The target was protein fraH from Cyanophyceae, possibly a single domain of it: MEMPQGLEIIHIGKPNEQIPPDLDVSGLPDADVVSRIHADIRNEAGIFYIEDVGSSNGTYINYNALSPGNRHRLRPGDRISLGKGDLVTFIFQLS

The starting binder was a nanobody, numbered sequentially along its chain: QVQLQESGGGLVQPGGSLRLSCAASGTAFFMPRMGWYRQAPGKERELVASILGGILLIYAESVEGRFTISRDNVKNTLYLQMNSLKPEDTAMYYCRDNYTDSWGQGTQVTVSS

Here is the predicted structure of the unmutated complex.
Amino acid sequence: MEMPQGLEIIHIGKPNEQIPPDLDVSGLPDADVVSRIHADIRNEAGIFYIEDVGSSNGTYINYNALSPGNRHRLRPGDRISLGKGDLVTFIFQLS
Amino acid sequence: QVQLQESGGGLVQPGGSLRLSCAASGTAFFMPRMGWYRQAPGKERELVASILGGILLIYAESVEGRFTISRDNVKNTLYLQMNSLKPEDTAMYYCRDNYTDSWGQGTQVTVSS
Repeated sequence: MEMPQGLEIIHIGKPNEQIPPDLDVSGLPDADVVSRIHADIRNEAGIFYIEDVGSSNGTYINYNALSPGNRHRLRPGDRISLGKGDLVTFIFQLS
Repeated sequence: QVQLQESGGGLVQPGGSLRLSCAASGTAFFMPRMGWYRQAPGKERELVASILGGILLIYAESVEGRFTISRDNVKNTLYLQMNSLKPEDTAMYYCRDNYTDSWGQGTQVTVSS
């Protein structure tokens, strides 16, 4: 099988009936702070953006809250936290 | 159903390196949402690294710059190259396929002087 072409939107969250997540955190003990439909990473012409799509506990980029409706242009090395605290935190990189 | 088998763990001194492998079987198709998790004694399980769609990589902050996730699509094998190992990296390491929620049995990594 060929590599998937053009993941335009990468969904972050937990399993649900509407939008299956591409980054699924349900296997983690702290997943309670993460919404089922939490955040999206969107690829627009090779530029990646992250947007909080209605999470209950917010999304934080490099320790700053990402306001609902706003997008942040991701750079390799950016720190992404889902919900408060540093319970579910990742570093964005490109292969 | 996907079966996952980890290998490559062992005992290593601080500063050393290991390469973990996760062989995937039970299907003949590409699995774009896989990752490595670990659980140390007395600690909760944590995500170490994930690969999404073959190009987007996510790392736990504690391992970024030291660990590298990669995949061989021909062999259906996920890798975790672990460099500059520290005692705090001691844990059972698990491979996970996110779509089927399948886990391997784990491979032990022990870093001690």

Every structure and binding effect described here was computed, and none was measured.

The first trial changed the binder's asparagine 98 to tyrosine, in CDR3, where the asparagine only grazed the target's loop from Pro21 to Asp24. Predicted affinity was much higher, and this became the running best. The tyrosine packed against the target's Leu23, and the binder's Arg96 and Ile55 gained packing on the target's Asp24 and Leu94, respectively. The ring probably covered a hydrophobic surface that the short amide had left exposed.

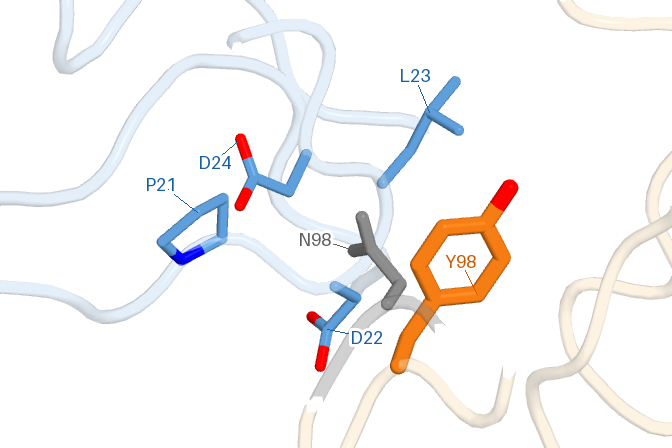
Asparagine 98 to tyrosine beside the target's Pro21 to Asp24, with the old side chain gray, the new one orange and target residues blue. These views use one predicted model apiece and draw its polar contacts as dashes; the discussion ignores those that don't recur across predictions.

Trial 2 changed serine 50 to threonine, leucine 52 to valine and leucine 57 to glutamate in CDR2, along with tyrosine 98 to glutamine. Ser50 had brushed the target's Leu23, Leu52 had packed on Ile10 and Leu23, Leu57 on Gln93 and Ser95, and Tyr98 on Leu23. The variant underperformed badly in silico. Glu57 added a hydrogen bond to the target's Ser95, and Gln98 bonded to the backbone around Asp22, but neither Val52 nor Gln98 packed on Leu23. The polar gains may have been poor compensation for uncovering that leucine.

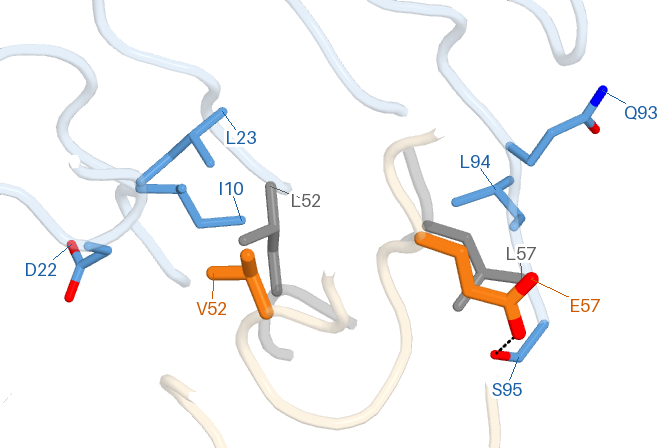
Leucine 57 to glutamate and leucine 52 to valine, with the target's Ile10, Leu23, Gln93 and Ser95.

Trial 3 changed isoleucine 55 to valine, leucine 56 to phenylalanine and leucine 57 to lysine. These CDR2 neighbors lay along the target's C-terminal end, with Ile55 against Phe48 and Leu94, Leu56 against Ile41, Phe48 and Phe92, and Leu57 bonded to the backbone of Gln93. The set was predicted to be severely damaging. No reliable binding mode emerged; a rigid ring at 56 might have crowded its hydrophobic site, but the mutations could not be judged separately.

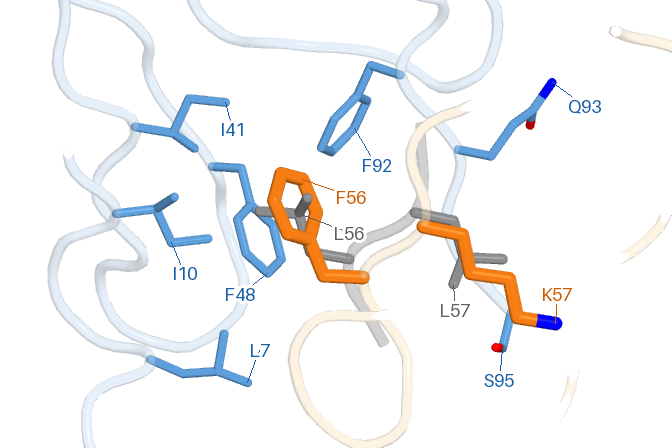
Leucine 56 to phenylalanine and leucine 57 to lysine, with the target's Ile41, Phe48, Phe92 and Gln93.

In trial 4 the only mutation was isoleucine 55 to asparagine. Besides touching the target's Phe48 and Leu94, the isoleucine had made a backbone hydrogen bond to Ser95. The variant was superior by the score and became the running best. Asn55 kept that bond and rested against Leu94 and Ser95. Asparagine accommodates tight turns more readily than a beta-branched residue does, so the benefit may have come from the shape of the CDR2 loop.

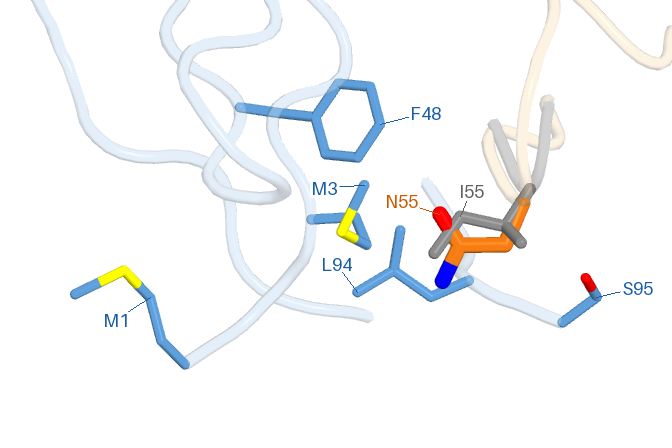
Isoleucine 55 to asparagine near the target's Phe48, Leu94 and Ser95.

Trial 5 combined phenylalanine 30 to threonine and arginine 33 to lysine in CDR1 with leucine 52 to phenylalanine and isoleucine 58 to leucine in CDR2. Phe30 had no stable contact, Arg33 formed a salt bridge with the target's Glu8, Leu52 touched Ile10, and Ile58 touched Leu23 and Phe90. This design outperformed the running best in silico and replaced it. Lys33 paired with the target's Asp22, Phe52 spanned Ile10, Asp22 and Leu23, and Leu58 sat on Phe90 and Phe92, while Thr30 stayed out of contact. Fuller hydrophobic coverage was a plausible cause, though no single mutation could be credited.

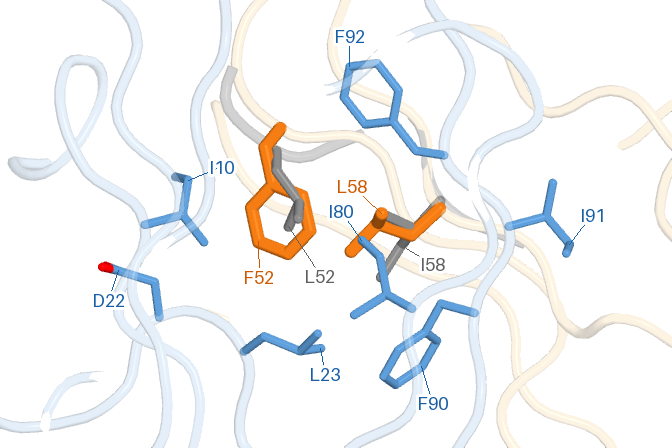
Isoleucine 58 to leucine and leucine 52 to phenylalanine, with the target's Ile10, Asp22, Leu23, Phe90 and Phe92.

Trial 6 changed glycine 53 to isoleucine, asparagine 55 to leucine and tyrosine 59 to phenylalanine. Gly53 lay just within reach of the target's Leu7, Asn55 touched Phe48 and bonded to Ser95, and Tyr59 packed on Gln93 while bonding to the backbone of Ile91. Predicted affinity was far lower. The binder adopted a different pose, in which Ile53 met the target's Glu2, Leu55 bonded to Gln93, and Phe59 had no lasting contact. Bulky hydrophobic residues in the turn may have disturbed the alignment of the two backbones.

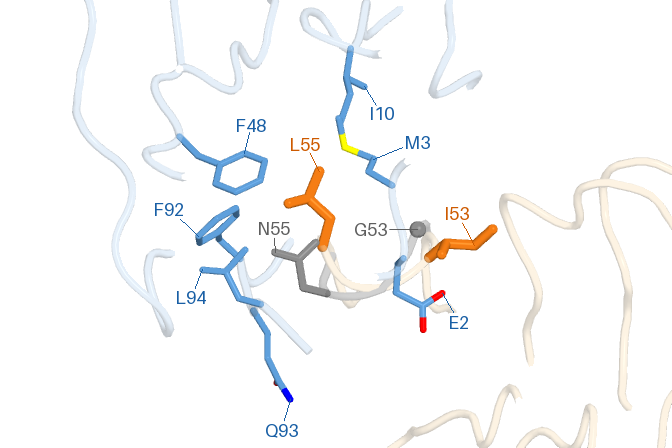
Asparagine 55 to leucine and glycine 53 to isoleucine near the target's Glu2, Ile10, Phe48 and Phe92, with the old binder laid onto the new pose.

Trial 7 tested proline 32 to aspartate, at a CDR1 position that packed on the target's Leu7. The mutation was predicted to be tolerated, with no real gain, and was not kept. The aspartate scarcely reached Leu7, suggesting that this peripheral contact contributed little.

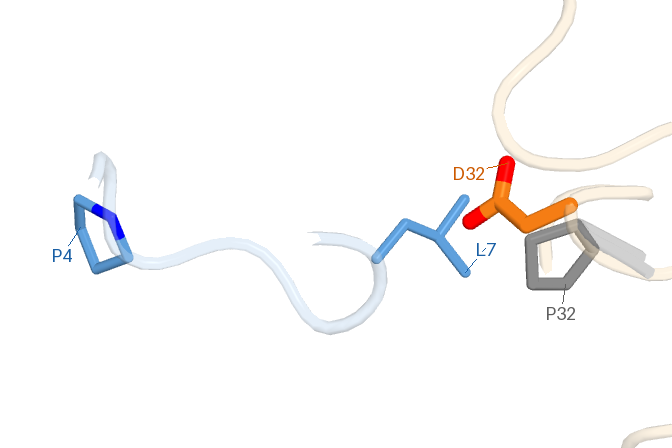
Proline 32 to aspartate near the target's Pro4 and Leu7.

Trial 8 brought together threonine 30 to asparagine, glycine 53 to aspartate and tyrosine 59 to arginine. Thr30 was clear of the target, Gly53 skimmed its Leu7, and Tyr59 engaged its Ile91 and Gln93. By the score, the result was markedly inferior. Asp53 sat close to the target's Glu8, and Arg59 kept the backbone bond to Ile91 but no longer packed on Gln93. Charge repulsion, loss of the glycine's flexibility and loss of the ring could each have contributed.

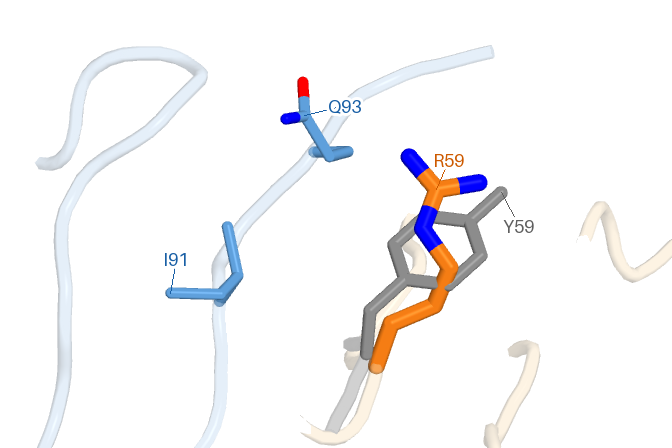
Tyrosine 59 to arginine beside the target's Ile91 and Gln93.

Trial 9 changed proline 32 to aspartate, leucine 57 to proline and tyrosine 99 to lysine. Pro32 touched the target's Leu7, Leu57 paired with the backbone of Gln93, and Tyr99 in CDR3 made no persistent contact. The variant fell far below the running best in silico and could not be placed on the target with confidence. Asp32 had been tolerated alone, so suspicion fell on the other two, especially Pro57, which lacks the amide hydrogen used in strand pairing.

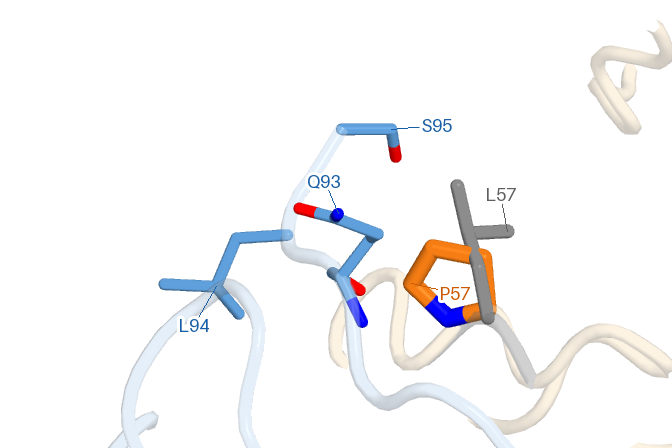
Leucine 57 to proline beside the target's Gln93, Leu94 and Ser95.

Trial 10 isolated tyrosine 59 to phenylalanine, removing the hydroxyl from a residue that bonded to the target's Ile91 and packed on Gln93. Predicted affinity was essentially unchanged, and the running best kept its tyrosine. Phe59 preserved both interactions, so the hydroxyl appeared dispensable. This also pointed to the mutations at 53 and 55 as the likelier trouble in trial 6.

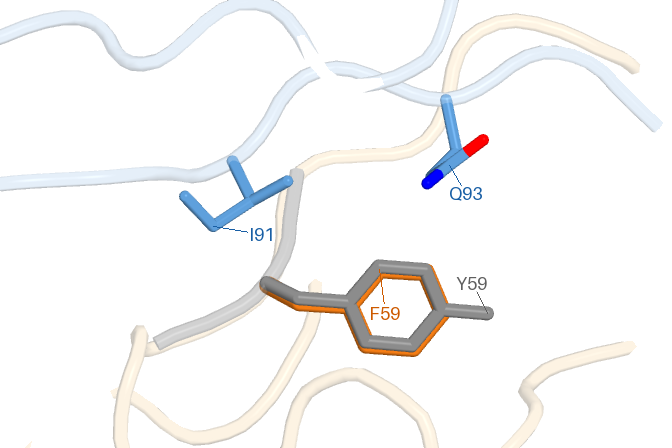
Tyrosine 59 to phenylalanine beside the target's Ile91 and Gln93.

Trial 11 changed leucine 56 to methionine, within the patch formed by the target's Ile41, Phe48 and Phe92. The two designs were about level by the score, and the mutation was not adopted. Methionine retained those contacts and also reached the target's Ile10. Either unringed hydrophobic side chain seemed to fill the site adequately.

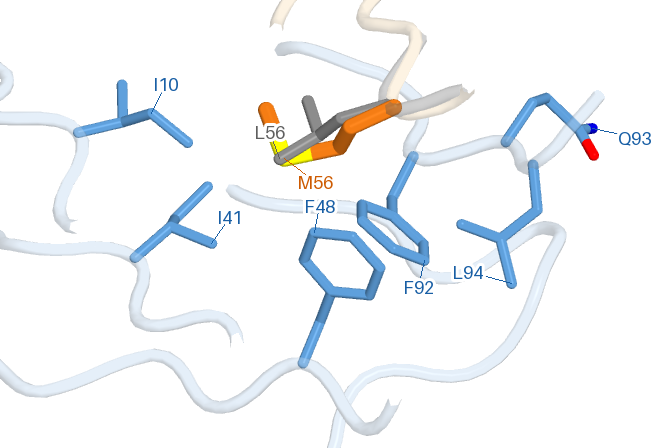
Leucine 56 to methionine among the target's Ile10, Ile41, Phe48 and Phe92.

Trial 12 comprised threonine 27 to isoleucine, phenylalanine 52 to tyrosine, asparagine 55 to alanine and leucine 58 to valine. Thr27 in CDR1 had no steady partner, whereas Phe52 covered the target's Ile10, Asp22 and Leu23, Asn55 touched Phe48 and bonded to Ser95, and Leu58 met Phe90 and Phe92. Together the mutations were predicted to be highly damaging. Without a dependable pose, contacts could not explain the loss, although valine may have been too short at 58.

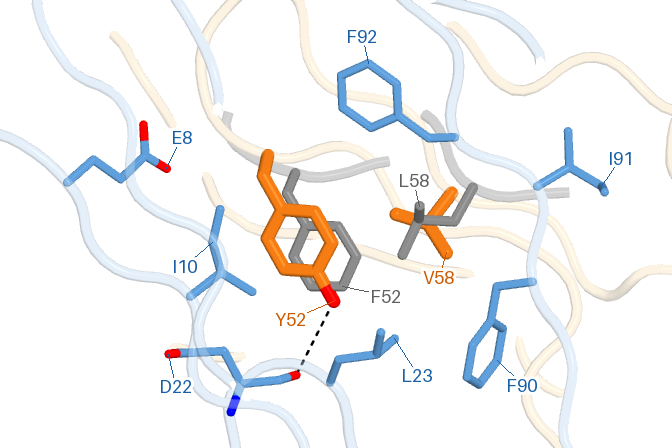
Phenylalanine 52 to tyrosine and leucine 58 to valine, with the target's Ile10, Leu23, Phe90 and Phe92.

Trial 13 made a single mutation, leucine 58 to asparagine, at the residue resting on the target's Phe90 and Phe92. Predicted affinity dropped sharply, and the model settled on no trustworthy complex. Asparagine is not far from leucine in size and shape, so the likely problem was placing a polar amide against aromatic rings, where it would lose water without finding hydrogen-bond partners.

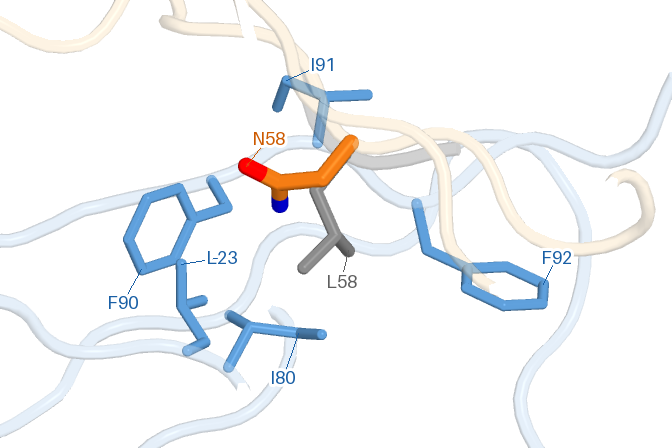
Leucine 58 to asparagine near the target's Phe90 and Phe92, with the variant laid onto the earlier design's pose.

Trial 14 changed asparagine 55 to glycine, removing a side chain that touched the target's Phe48. The variant performed about as well in silico, and the running best stood. Gly55 still bonded to the backbone of the target's Ser95, although the binder's Gly54 lost its own bond to that residue. Since glycine and asparagine both suit turns, the result supported the idea that backbone geometry mattered more than packing here.

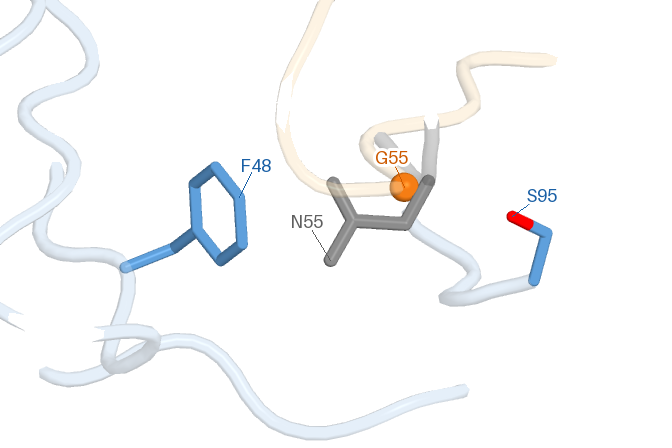
Asparagine 55 to glycine near the target's Phe48 and Ser95.

In trial 15 the mutations were phenylalanine 52 to tyrosine, leucine 58 to glycine and tyrosine 59 to alanine. The original side chains covered, respectively, the target's Ile10, Asp22 and Leu23, its Phe90 and Phe92, and its Gln93. This variant was greatly inferior by the score and yielded no credible pose. Stripping the side chains at 58 and 59 probably removed central packing, leaving the effect of Tyr52 unresolved.

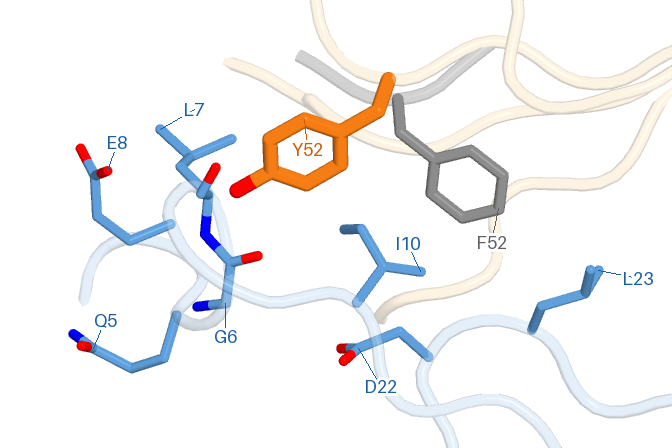
Phenylalanine 52 to tyrosine near the target's Leu7, Ile10, Asp22 and Leu23, with the variant laid onto the earlier design's pose.

Trial 16 changed threonine 30 to valine, leucine 57 to proline and tyrosine 99 to lysine. Only Leu57 had firm contacts, packing on the target's Gln93 and Ser95 and bonding to the Gln93 backbone. Predicted affinity was much lower, and the binding mode was uncertain. As in trial 9, proline interrupting the backbone pairing was the natural explanation, but Lys99 accompanied it both times and could not be excluded.

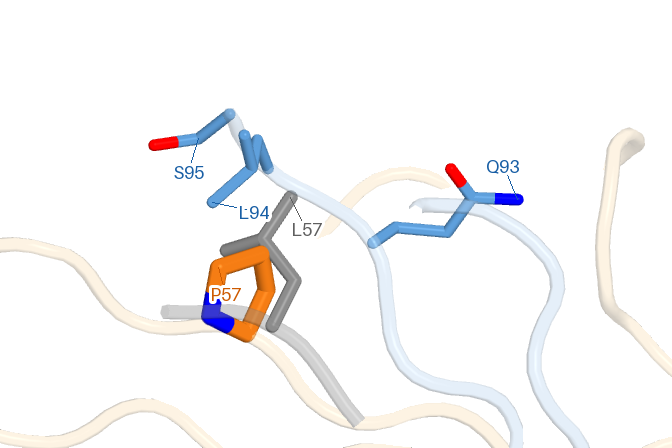
Leucine 57 to proline alongside the target's Gln93 to Ser95.

Trial 17 joined proline 32 to aspartate and leucine 56 to methionine with aspartate 101 to glycine in CDR3. Pro32 touched the target's Leu7, Leu56 touched Ile41, Phe48 and Phe92, and Asp101 had no regular contact. The combination was predicted to be advantageous and became the running best. Met56 again extended to the target's Ile10, Asp32 barely met Leu7, and Gly101 made no stable contact; the binder's Arg96 lost its salt bridge to the target's Asp24. Because the first two mutations had each been neutral alone, the gain may have come from Gly101 or from their combined action. The contacts did not explain it.

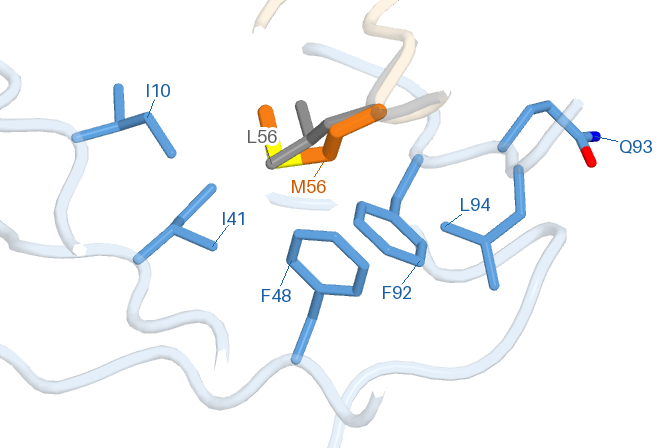
Leucine 56 to methionine with the target's Ile10, Ile41, Phe48 and Phe92.

Trial 18 changed serine 50 to methionine, phenylalanine 52 to leucine, asparagine 55 to valine and tyrosine 98 to phenylalanine. Ser50 grazed the target's Leu23, Phe52 covered Leu7, Ile10, Asp22 and Leu23, Asn55 bonded to Ser95, and Tyr98 packed on Leu23. The design underperformed in silico by a wide margin. Met50 reached the target's Leu23, but Leu52 retained only Ile10, Phe98 made just glancing contact, and the binder's Leu47 lost the target's Leu28. Val55 kept the backbone bond. Thinner packing around Leu23 and a branched residue in the turn were both plausible causes.

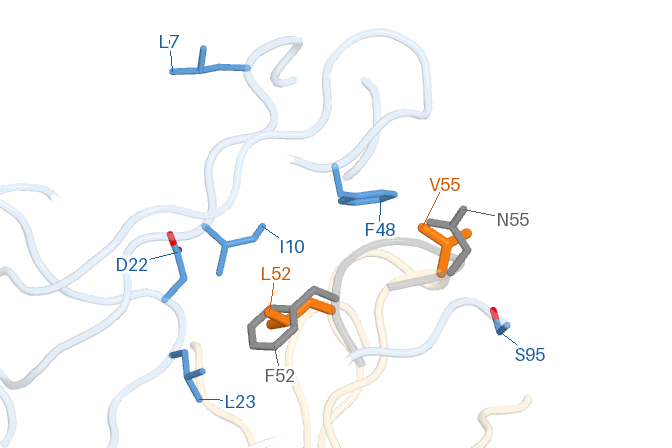
Phenylalanine 52 to leucine and asparagine 55 to valine, with the target's Ile10, Leu23, Phe48 and Ser95.

Trial 19 changed leucine 58 to glutamine, at the contact with the target's Phe90 and Phe92. The mutation was predicted to be strongly damaging and was discarded. The binder shifted to another pose, with Gln58 touching only Phe90. A longer amide fared poorly just as asparagine had, reinforcing the inference that this site needed a nonpolar side chain.

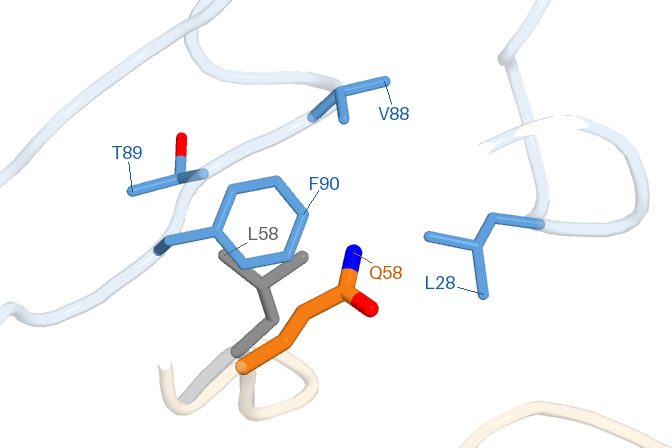
Leucine 58 to glutamine near the target's Leu28, Val88 and Phe90, with the old binder laid onto the new pose.

The best design overall came from trial 17 and carried the mutations of trials 1, 4, 5 and 17. Its predicted affinity was far higher than that of the starting nanobody, and its interface was modelled with confidence.

Its sequence was: QVQLQESGGGLVQPGGSLRLSCAASGTAFTMDKMGWYRQAPGKERELVASIFGGNMLLYAESVEGRFTISRDNVKNTLYLQMNSLKPEDTAMYYCRDYYTGSWGQGTQVTVSS

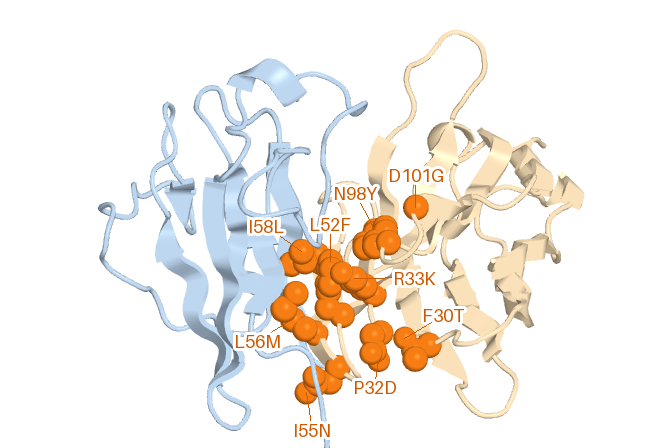
The final complex, with the target pale blue, the binder pale orange and side chains that differ from the start as orange spheres.

The predictions favored a binder whose CDR2 paired with the target's C-terminal strand, through backbone bonds from positions 55, 57 and 59 to the target's Ser95, Gln93 and Ile91. Hydrophobic side chains completed that arrangement: leucine at 58 against Phe90 and Phe92, leucine or methionine at 56 against Ile41, Phe48 and Phe92, and tyrosine or phenylalanine at 59 against Gln93. Position 55 did best with asparagine or glycine.

Around the target's Leu23, the predictions favored tyrosine at 98 and, on less direct evidence, phenylalanine at 52. The best model also placed the binder's Lys33 against the target's Asp22, Glu61 against Arg79, and Leu47 against Leu28 and Phe90, though none of these was tested alone. The clearest thing to avoid was a polar residue at 58. Proline at 57, larger residues in place of Gly53, and smaller side chains at 52, 58 or 59 also looked unfavorable, but were seen only alongside other mutations.